# Editing a minibinder against ferric uptake regulation protein

The target is the ferric uptake regulation protein from unclassified Gammaproteobacteria.

Target sequence: MENHDNSVNSVKGLLMQHGIKQTSQRIEIGRTLLSCPQHLSADQILCNVNQDNELVSKATVYNTLNLFVEKGLVRQVIVDSGKVFYDSNIIHHFHLYNEDTGELMDYEAGSLQLDDLSDLPENTVLSGIAIIIKVRNKT

Starting binder sequence: MSEEAREVLERIQEEMLEIAQAFDEIFPDDIEILEELEDALAYYERRAKRSDDPEEILRIFIEFLREVRRLLRRAQ

Predicted structure:
């Protein structure tokens, strides 16, 4: 039961909760990415924020997303060296990447059993697991 | 946009990112300064993206750097 008038206030609350100083442009980037559970690339965020106005620079989007990841507000999902997505759902799960459309989606087949990874090297901790299933459209 | 102009634009965007990162490190609690930098980044990138002339793009970046210097002096 989300009220349209409260979306900005919800983002401001999340930014404050995670220790992120609130600029107008960070609030707009947050509104775009955190409005629902989703996966967006930096380019998708830039386009969505700037649909009607060129409100935000590419530099601000990248800097803000790096800060969101650093502060634990979002998770970075790396498909390959040139394709990075930002995930508003921080729970570990599988992803499915469509190479023809560039879309990243959640794959709900099941969760990875973390117990099988208990043999981590000394003085390390598990910080995350990413499993990417790459598909192409049938011709 | 011409290939040369695109290459210059990409170079200034990389420099703009480095400057934004530096401001977060130097002025992490000064929201007013961070807001002003982010506004300047948007304004100068928009002007640069509308140009097909690499030399004009560089002149726009130089104007941006003058604004960065003004912000740095004010923050002291």
């Amino acid at each position: 039961m989300e009220n349209h008038d409260n979306s900005v206030n919800s983002v401001k609350g999340l930014l404050m909760q995670h220790g992120i100083k609130q600029t107008s442009q960070r609030i707009e980037i947050g509104r775009t990415l955190l409005s629902c559970p989703q996966h967006l690339s930096a380019d998708q965020i830039l386009c969505n924020v700037n649909q009607d106005n060129e409100l935000v620079s590419k530099a601000t989007v990248y800097n803000t997303l790096n800060l969101f990841v650093e502060k634990g507000l979002v998770r970075q999902v790396i498909v390959d060296s040139g394709k990075v997505f930002y995930d508003s759902n921080i729970i570990h799960h599988f992803h499915l990447y469509n190479e023809d459309t560039g879309e990243l989606m959640d794959y709900e087949a099941g969760s990875l059993q973390l117990d099988d990874l208990s043999d981590l090297p000394e003085n390390t901790v598990l910080s995350g697991i990413a499993i990417i299933i790459k598909v192409r459209n049938k011709t | 946009m011409s290939e040369e102009a695109r290459e210059v634009l990409e170079r200034i965007q990389e420099e703009m990112l480095e400057i934004a990162q530096a401001f977060d490190e130097i002025f992490p609690d000064d929201i007013e300064i961070l807001e002003e930098l982010e506004d300047a980044l948007a304004y100068y990138e928009r002007r640069a993206k509308r140009s097909d002339d690499p030399e004009e793009i560089l002149r726009i970046f130089i104007e941006f750097l003058r604004e960065v210097r003004r912000l740095l002096r004010r923050a002291q």

All structures and effects on binding here are computed rather than measured, and reflect how a structure prediction model rates the interface.

Variant 1. Phe61Tyr/Ile62Gly changes two residues in the binder's third helix, neither in steady contact with the target. The variant comes out far behind the starting design, our first baseline, in the prediction. It has no reliable bound position. Glycine removes a hydrophobic side chain and tends to destabilize helices, so the binder's own fold may suffer.

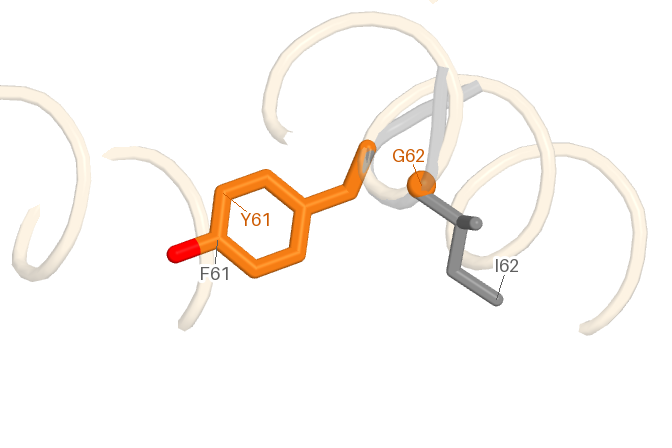
Phe61Tyr/Ile62Gly is overlaid on the baseline pose, with old side chains gray and new ones orange; target residues, blue in close-ups, are too distant to appear. The close-ups each come from a single predicted structure, whose polar contacts are dashed; the text follows the consensus of the predictions, so the two can differ.

Variant 2. Leu41Ile/Ala42Gln alters neighbors in helix 2 that rest against the target's Ala59 and Val56, respectively. By the score it is far inferior to the baseline, and the model cannot place it with confidence. Isoleucine branches close to the backbone and glutamine is polar, so either could disturb these nonpolar contacts.

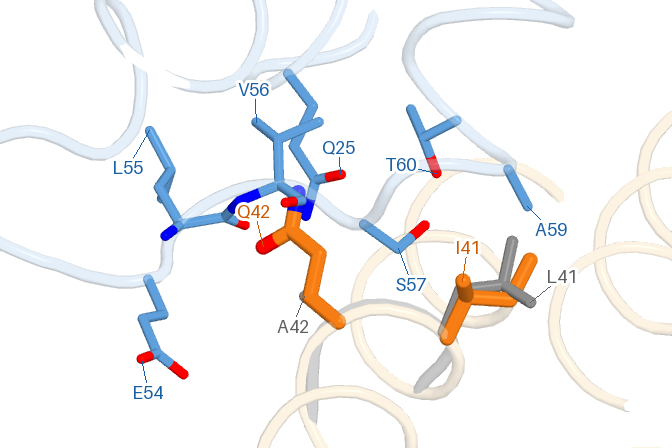
Leu41Ile/Ala42Gln is overlaid on the baseline pose near target Val56, Ser57 and Ala59.

Variant 3. In Ile31Glu/Glu38Gln, the original isoleucine grazes target Lys21 and Gln22. Binder Glu38 lies against target Thr23, Gln25 and Thr60, hydrogen bonds to the first two (Gln25 through its own backbone), and forms a salt bridge with target Arg26. The prediction puts the variant far behind. No dependable pose emerges to show which edit is responsible.

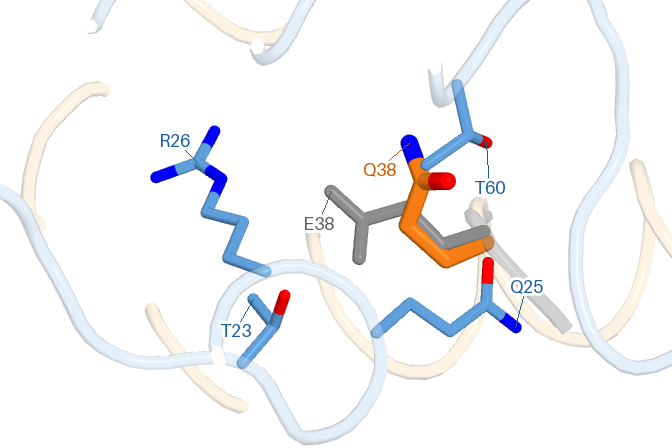
Glu38Gln is superimposed on the baseline pose among target Thr23, Gln25, Arg26 and Thr60.

Variant 4. Glu45Ala/Arg50Ala trims two charged side chains in helix 2. Binder Glu45 touches target Ser57 and Lys58 and hydrogen bonds to the latter's backbone, while binder Arg50 pairs with target Glu54. The result is far inferior by the score. Its placement is uncertain, plausibly because alanine's methyl group can supply neither polar interaction.

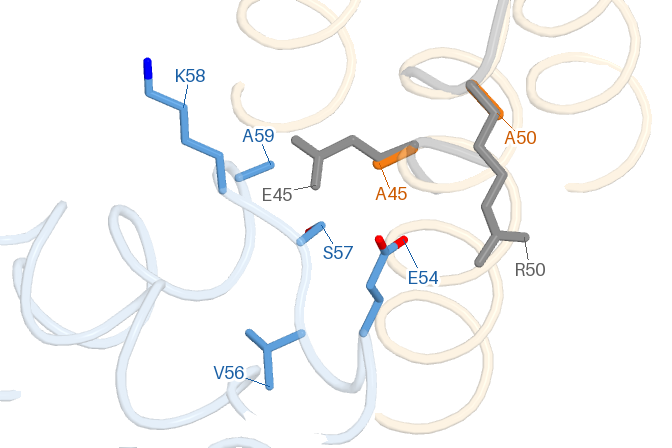
Glu45Ala/Arg50Ala is laid onto the baseline pose beside target Glu54, Ser57 and Lys58.

Variant 5. Glu38Thr/Leu41Asn replaces the glutamate paired with target Arg26 and the leucine covering target Ala59. This pair comes out far behind in the prediction, without a convincing complex. Losing the charge, the nonpolar cover or both could account for that.

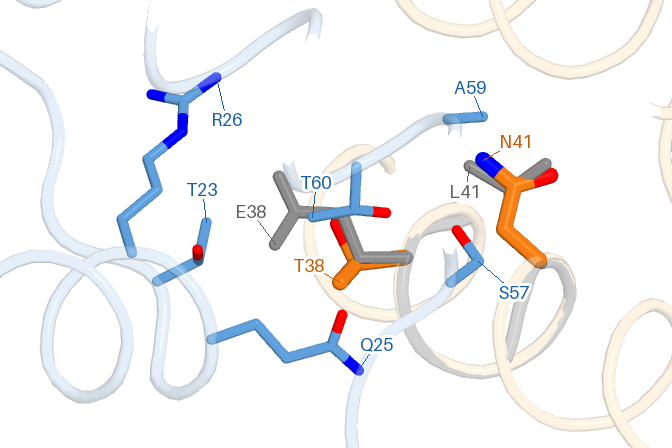
Glu38Thr/Leu41Asn is overlaid on the baseline pose near target Arg26, Ala59 and Thr60.

Variant 6. Ala20Lys/Leu41Ile edits a helix 1 alanine that sits against target Asn63, along with the leucine on target Ala59. The score rates it far inferior, and no pose is trustworthy. Lysine may be crowded, or repelled by nearby target Arg26, but Leu41Ile is shared with variant 2 and could explain both results.

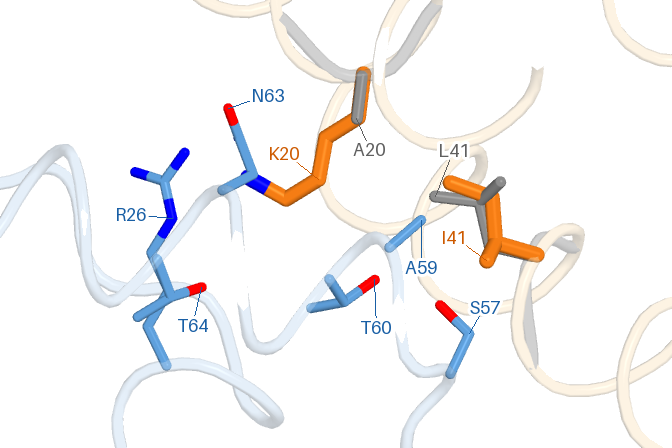
Ala20Lys/Leu41Ile is superimposed on the baseline pose near target Arg26, Ala59 and Asn63.

Variant 7. Ile31Gln/Glu45Gln puts amides at the light contact with target Lys21 and Gln22 and at the hydrogen bond to target Lys58. It lands far behind in the prediction, with no settled pose. Glutamine keeps glutamate's size, so the charge at binder position 45 may matter, although the other edit clouds that reading.

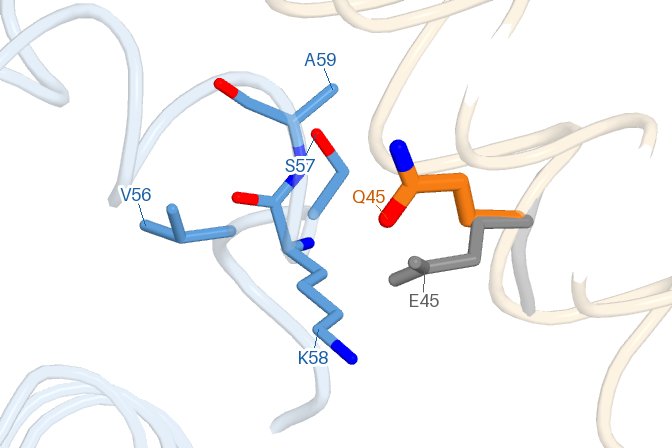
Glu45Gln is laid onto the baseline pose beside target Ser57 and Lys58.

Variant 8. Ile31Leu/Glu35Thr changes the same isoleucine and a helix 2 glutamate that touches target Thr23 and Ser24, hydrogen bonding to the serine's side chain and backbone. The variant is far inferior by the score and cannot be placed reliably. Threonine may be too short to make those bonds.

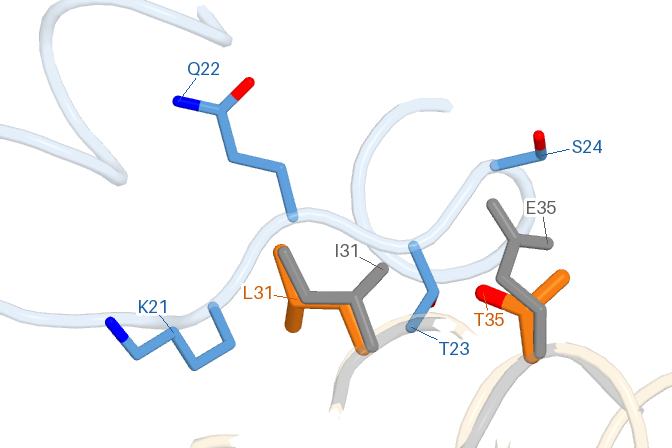
Ile31Leu/Glu35Thr is overlaid on the baseline pose along target Lys21, Gln22, Thr23 and Ser24.

Variant 9. Glu38Asp/Arg74Lys shortens the acid that reaches target Thr23 and Arg26, and swaps a helix 3 residue with no steady target contact. It comes out ahead in the prediction and becomes the baseline. Binder Asp38 gives up those two partners, stays against target Gln25 and Thr60, and gains a hydrogen bond to Thr60. The shorter acid probably fits better despite the lost salt bridge, though the two edits are not tested separately.

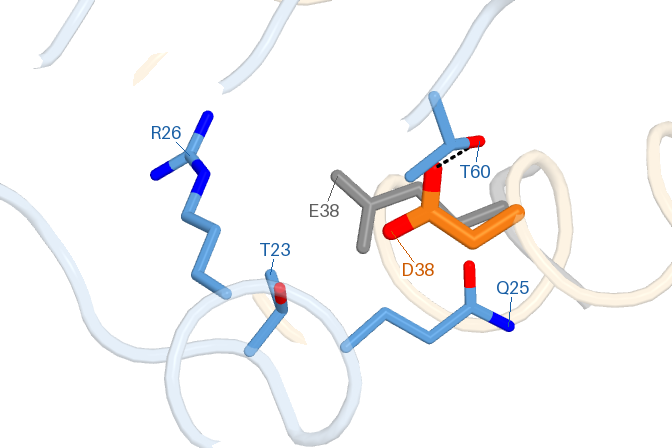
Glu38Asp is shown among target Thr23, Gln25, Arg26 and Thr60.

Variant 10. Ala20Asp/Glu35Phe replaces the alanine against target Asn63 and the glutamate bonded to target Ser24. Against the new baseline it is far inferior by the score, and its pose is unresolved. Phenylalanine's ring cannot replace the hydrogen bonds, and aspartate may fit poorly where a methyl group sat.

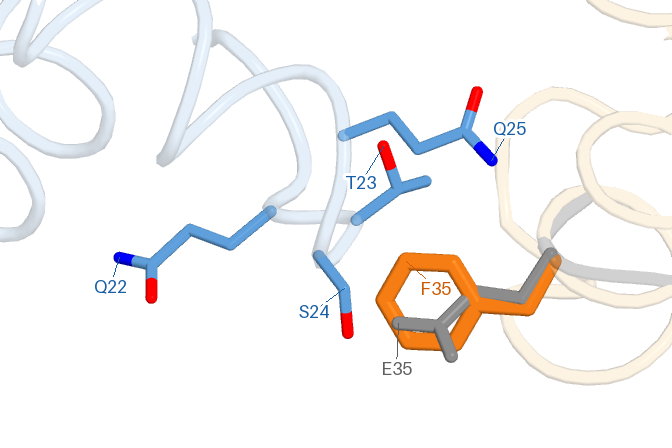
Glu35Phe is superimposed on the baseline pose near target Thr23 and Ser24.

Variant 11. Leu17Gln/Glu45His changes a helix 1 leucine nestled against target Ala59, Tyr62 and Asn63, plus the glutamate at target Ser57 and Lys58. The prediction leaves it far behind, with no credible bound position. It likely weakens hydrophobic packing, the bond to the target backbone, or both.

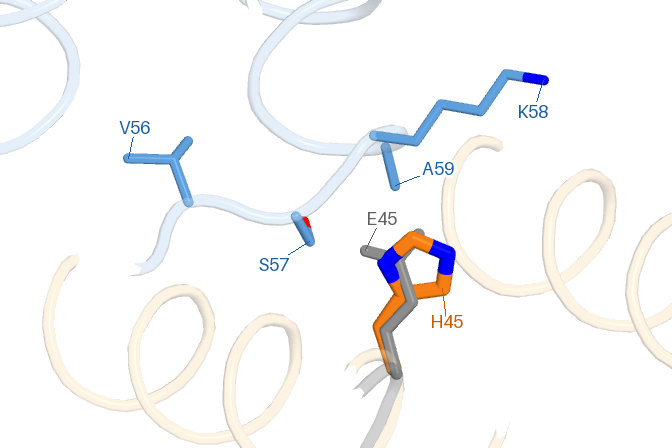
Glu45His is laid onto the baseline pose beside target Ser57 and Lys58.

Variant 12. Pro28Thr/Glu35Met edits a loop proline that brushes target Lys21 and the glutamate at target Thr23 and Ser24. This variant is inferior by the score. Binder Thr28 brushes the same lysine, while binder Met35 still touches target Thr23 but loses Ser24. The missing hydrogen bonds are the likely cost, since methionine offers length without a carboxylate.

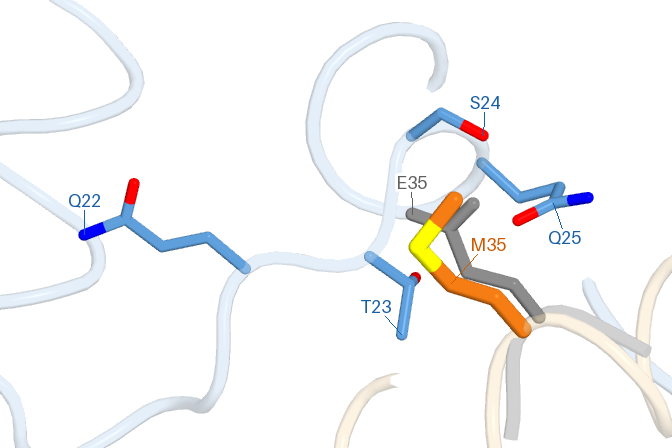
Glu35Met is shown beside target Gln22, Thr23, Ser24 and Gln25.

Variant 13. Ile31Val/Asp39Asn shortens the isoleucine, which now rests on target Lys21, and neutralizes an aspartate hydrogen bonded to target Gln25. It is superior by the score, and both edits join the baseline. Binder Val31 touches target Lys21 and Thr23, and binder Asn39 keeps the hydrogen bond. Elsewhere, the backbone of binder Ala20 gains a bond to target Asn63, binder Asp29 loses its salt bridge to target Lys21, and binder Glu45 stops packing against target Lys58 while still bonding to its backbone. These mixed changes give no clear explanation for the gain.

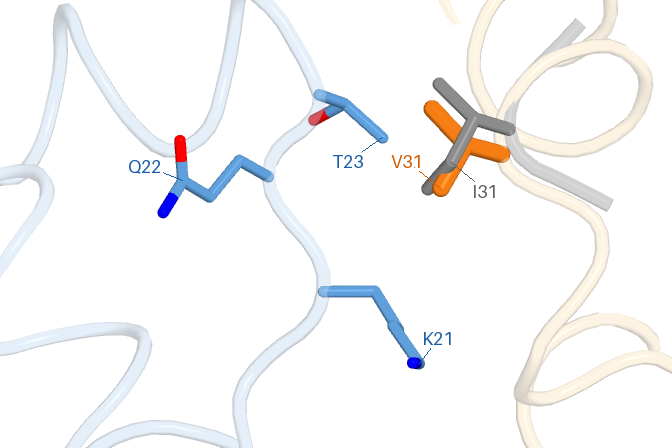
Ile31Val is shown beside target Lys21, Gln22 and Thr23.

Variant 14. Leu41Tyr/Glu45Arg enlarges the side chains facing target Ala59 and the target's Ser57 and Lys58. It falls far behind in the prediction, lacking any firm placement. Tyrosine may be too bulky, and arginine's side chain cannot accept a hydrogen bond as glutamate's does.

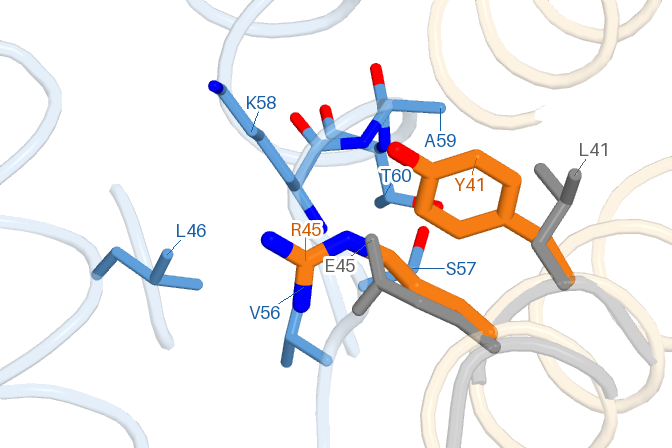
Leu41Tyr/Glu45Arg is overlaid on the baseline pose near target Ser57, Lys58 and Ala59.

Variant 15. Glu45Pro/Arg46Glu replaces the glutamate bonded to target Lys58 and an arginine lying against target Glu54. By the score it is far inferior, and the model finds no assured pose. Proline may distort helix 2, and the new glutamate may repel the target's.

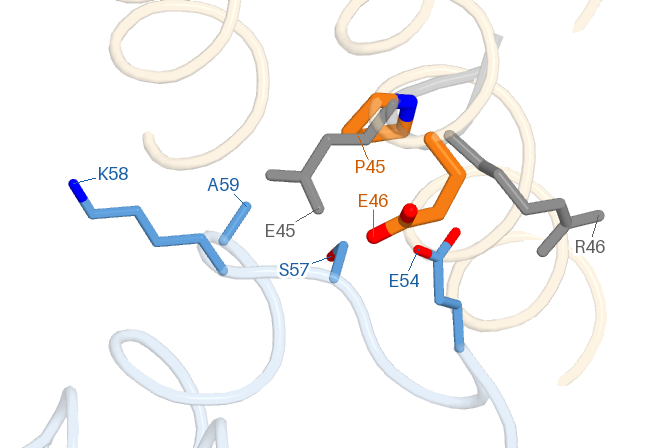
Glu45Pro/Arg46Glu is superimposed on the baseline pose near target Glu54, Ser57 and Lys58.

Variant 16. Leu17Trp/Leu41Glu changes both leucines that meet target Ala59. The variant comes out far behind in the prediction. Binder Trp17 retains the contacts with target Ala59, Tyr62 and Asn63, whereas binder Glu41 trades its packing for a hydrogen bond to target Ser57. Binder Ala20 also loses its backbone bond to target Asn63. A charge on this nonpolar patch may cost more than the new bond returns, or tryptophan may nudge helix 1 out of place.

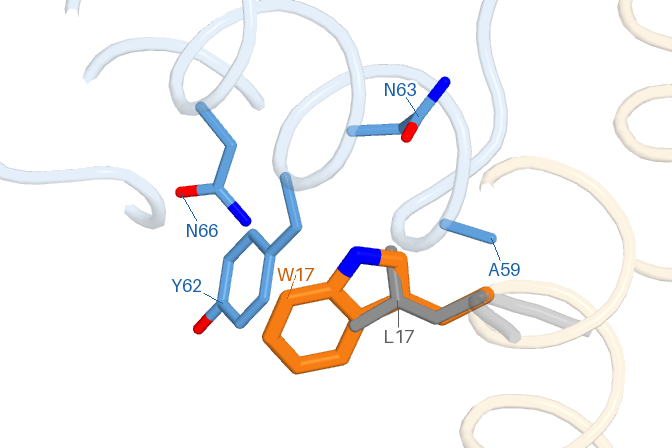
Leu17Trp is shown against target Ala59, Tyr62, Asn63 and Asn66.

Variant 17. Ala42Leu/Ile57Val enlarges the alanine on target Val56 and trims a binder helix 3 residue with no steady target contact. The prediction puts it ahead, making it the baseline. Binder Leu42 spans target Glu54, Leu55 and Val56, while binder Val57 still has no regular partner on the target. Broader packing along this target loop is the likely reason, though an effect of the valine cannot be excluded.

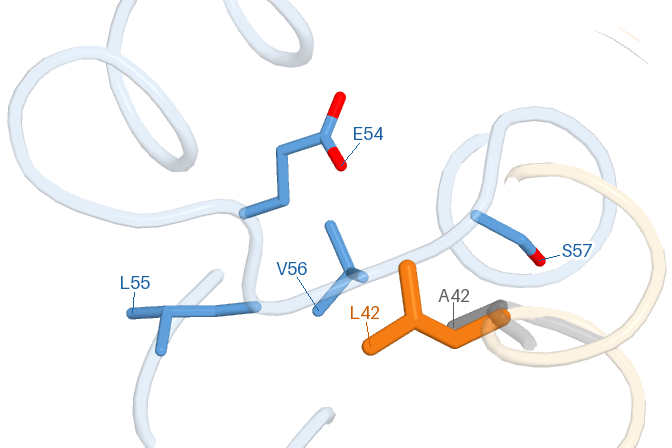
Ala42Leu is shown along target Glu54, Leu55, Val56 and Ser57.

Variant 18. Met16Gln/Glu45Lys replaces a helix 1 methionine that skims target Ala59 and the glutamate bonded to target Lys58. It is far inferior by the score, with no reliable pose. Reversing the charge probably removes the backbone bond and may repel the target's lysine.

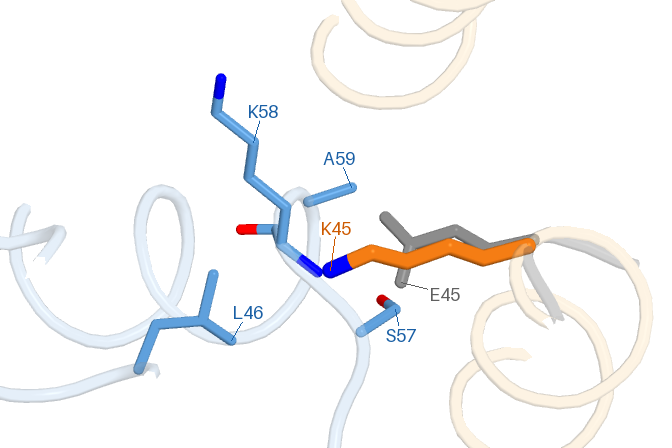
Glu45Lys is laid onto the baseline pose beside target Ser57, Lys58 and Ala59.

The best design overall is variant 17, which carries Ile31Val/Glu38Asp/Asp39Asn/Ala42Leu/Ile57Val/Arg74Lys. It comes out far ahead of the start in the prediction, and its interface is modelled with confidence.

Final binder sequence: MSEEAREVLERIQEEMLEIAQAFDEIFPDDVEILEELDNALLYYERRAKRSDDPEEVLRIFIEFLREVRRLLRKAQ

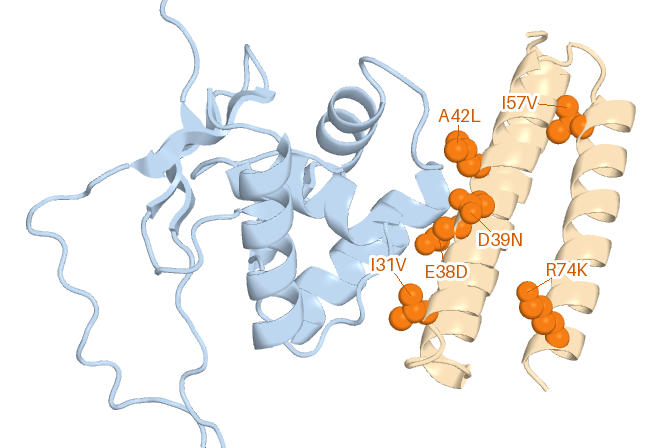
The final complex shows the target in pale blue and the binder in pale orange, with side chains that differ from the start as orange spheres.

For this target, the predictions favor a compact nonpolar center flanked by acids. Binder Leu17 and Leu41 cover target Ala59, and the small binder Ala20 fits against target Asn63. Around them, binder Glu35 bonds to target Ser24, and binder Glu45 to the backbone of target Lys58. Every variant altering one of these five positions falls behind, although each carries two edits, so their individual importance is inferred. Binder Asp24 and Arg46 add salt bridges to target Arg26 and Glu54, respectively.

Along helix 2, the predictions favor valine at binder position 31 near target Lys21, a short acid at 38 for target Thr60, an amide at 39 for target Gln25, and leucine at 42 against the target loop around Val56. They disfavor designs that make the central leucines polar, bulkier or differently branched, put a charge at position 20, remove the carboxylate at 35 or 45, or introduce glycine or proline into a helix.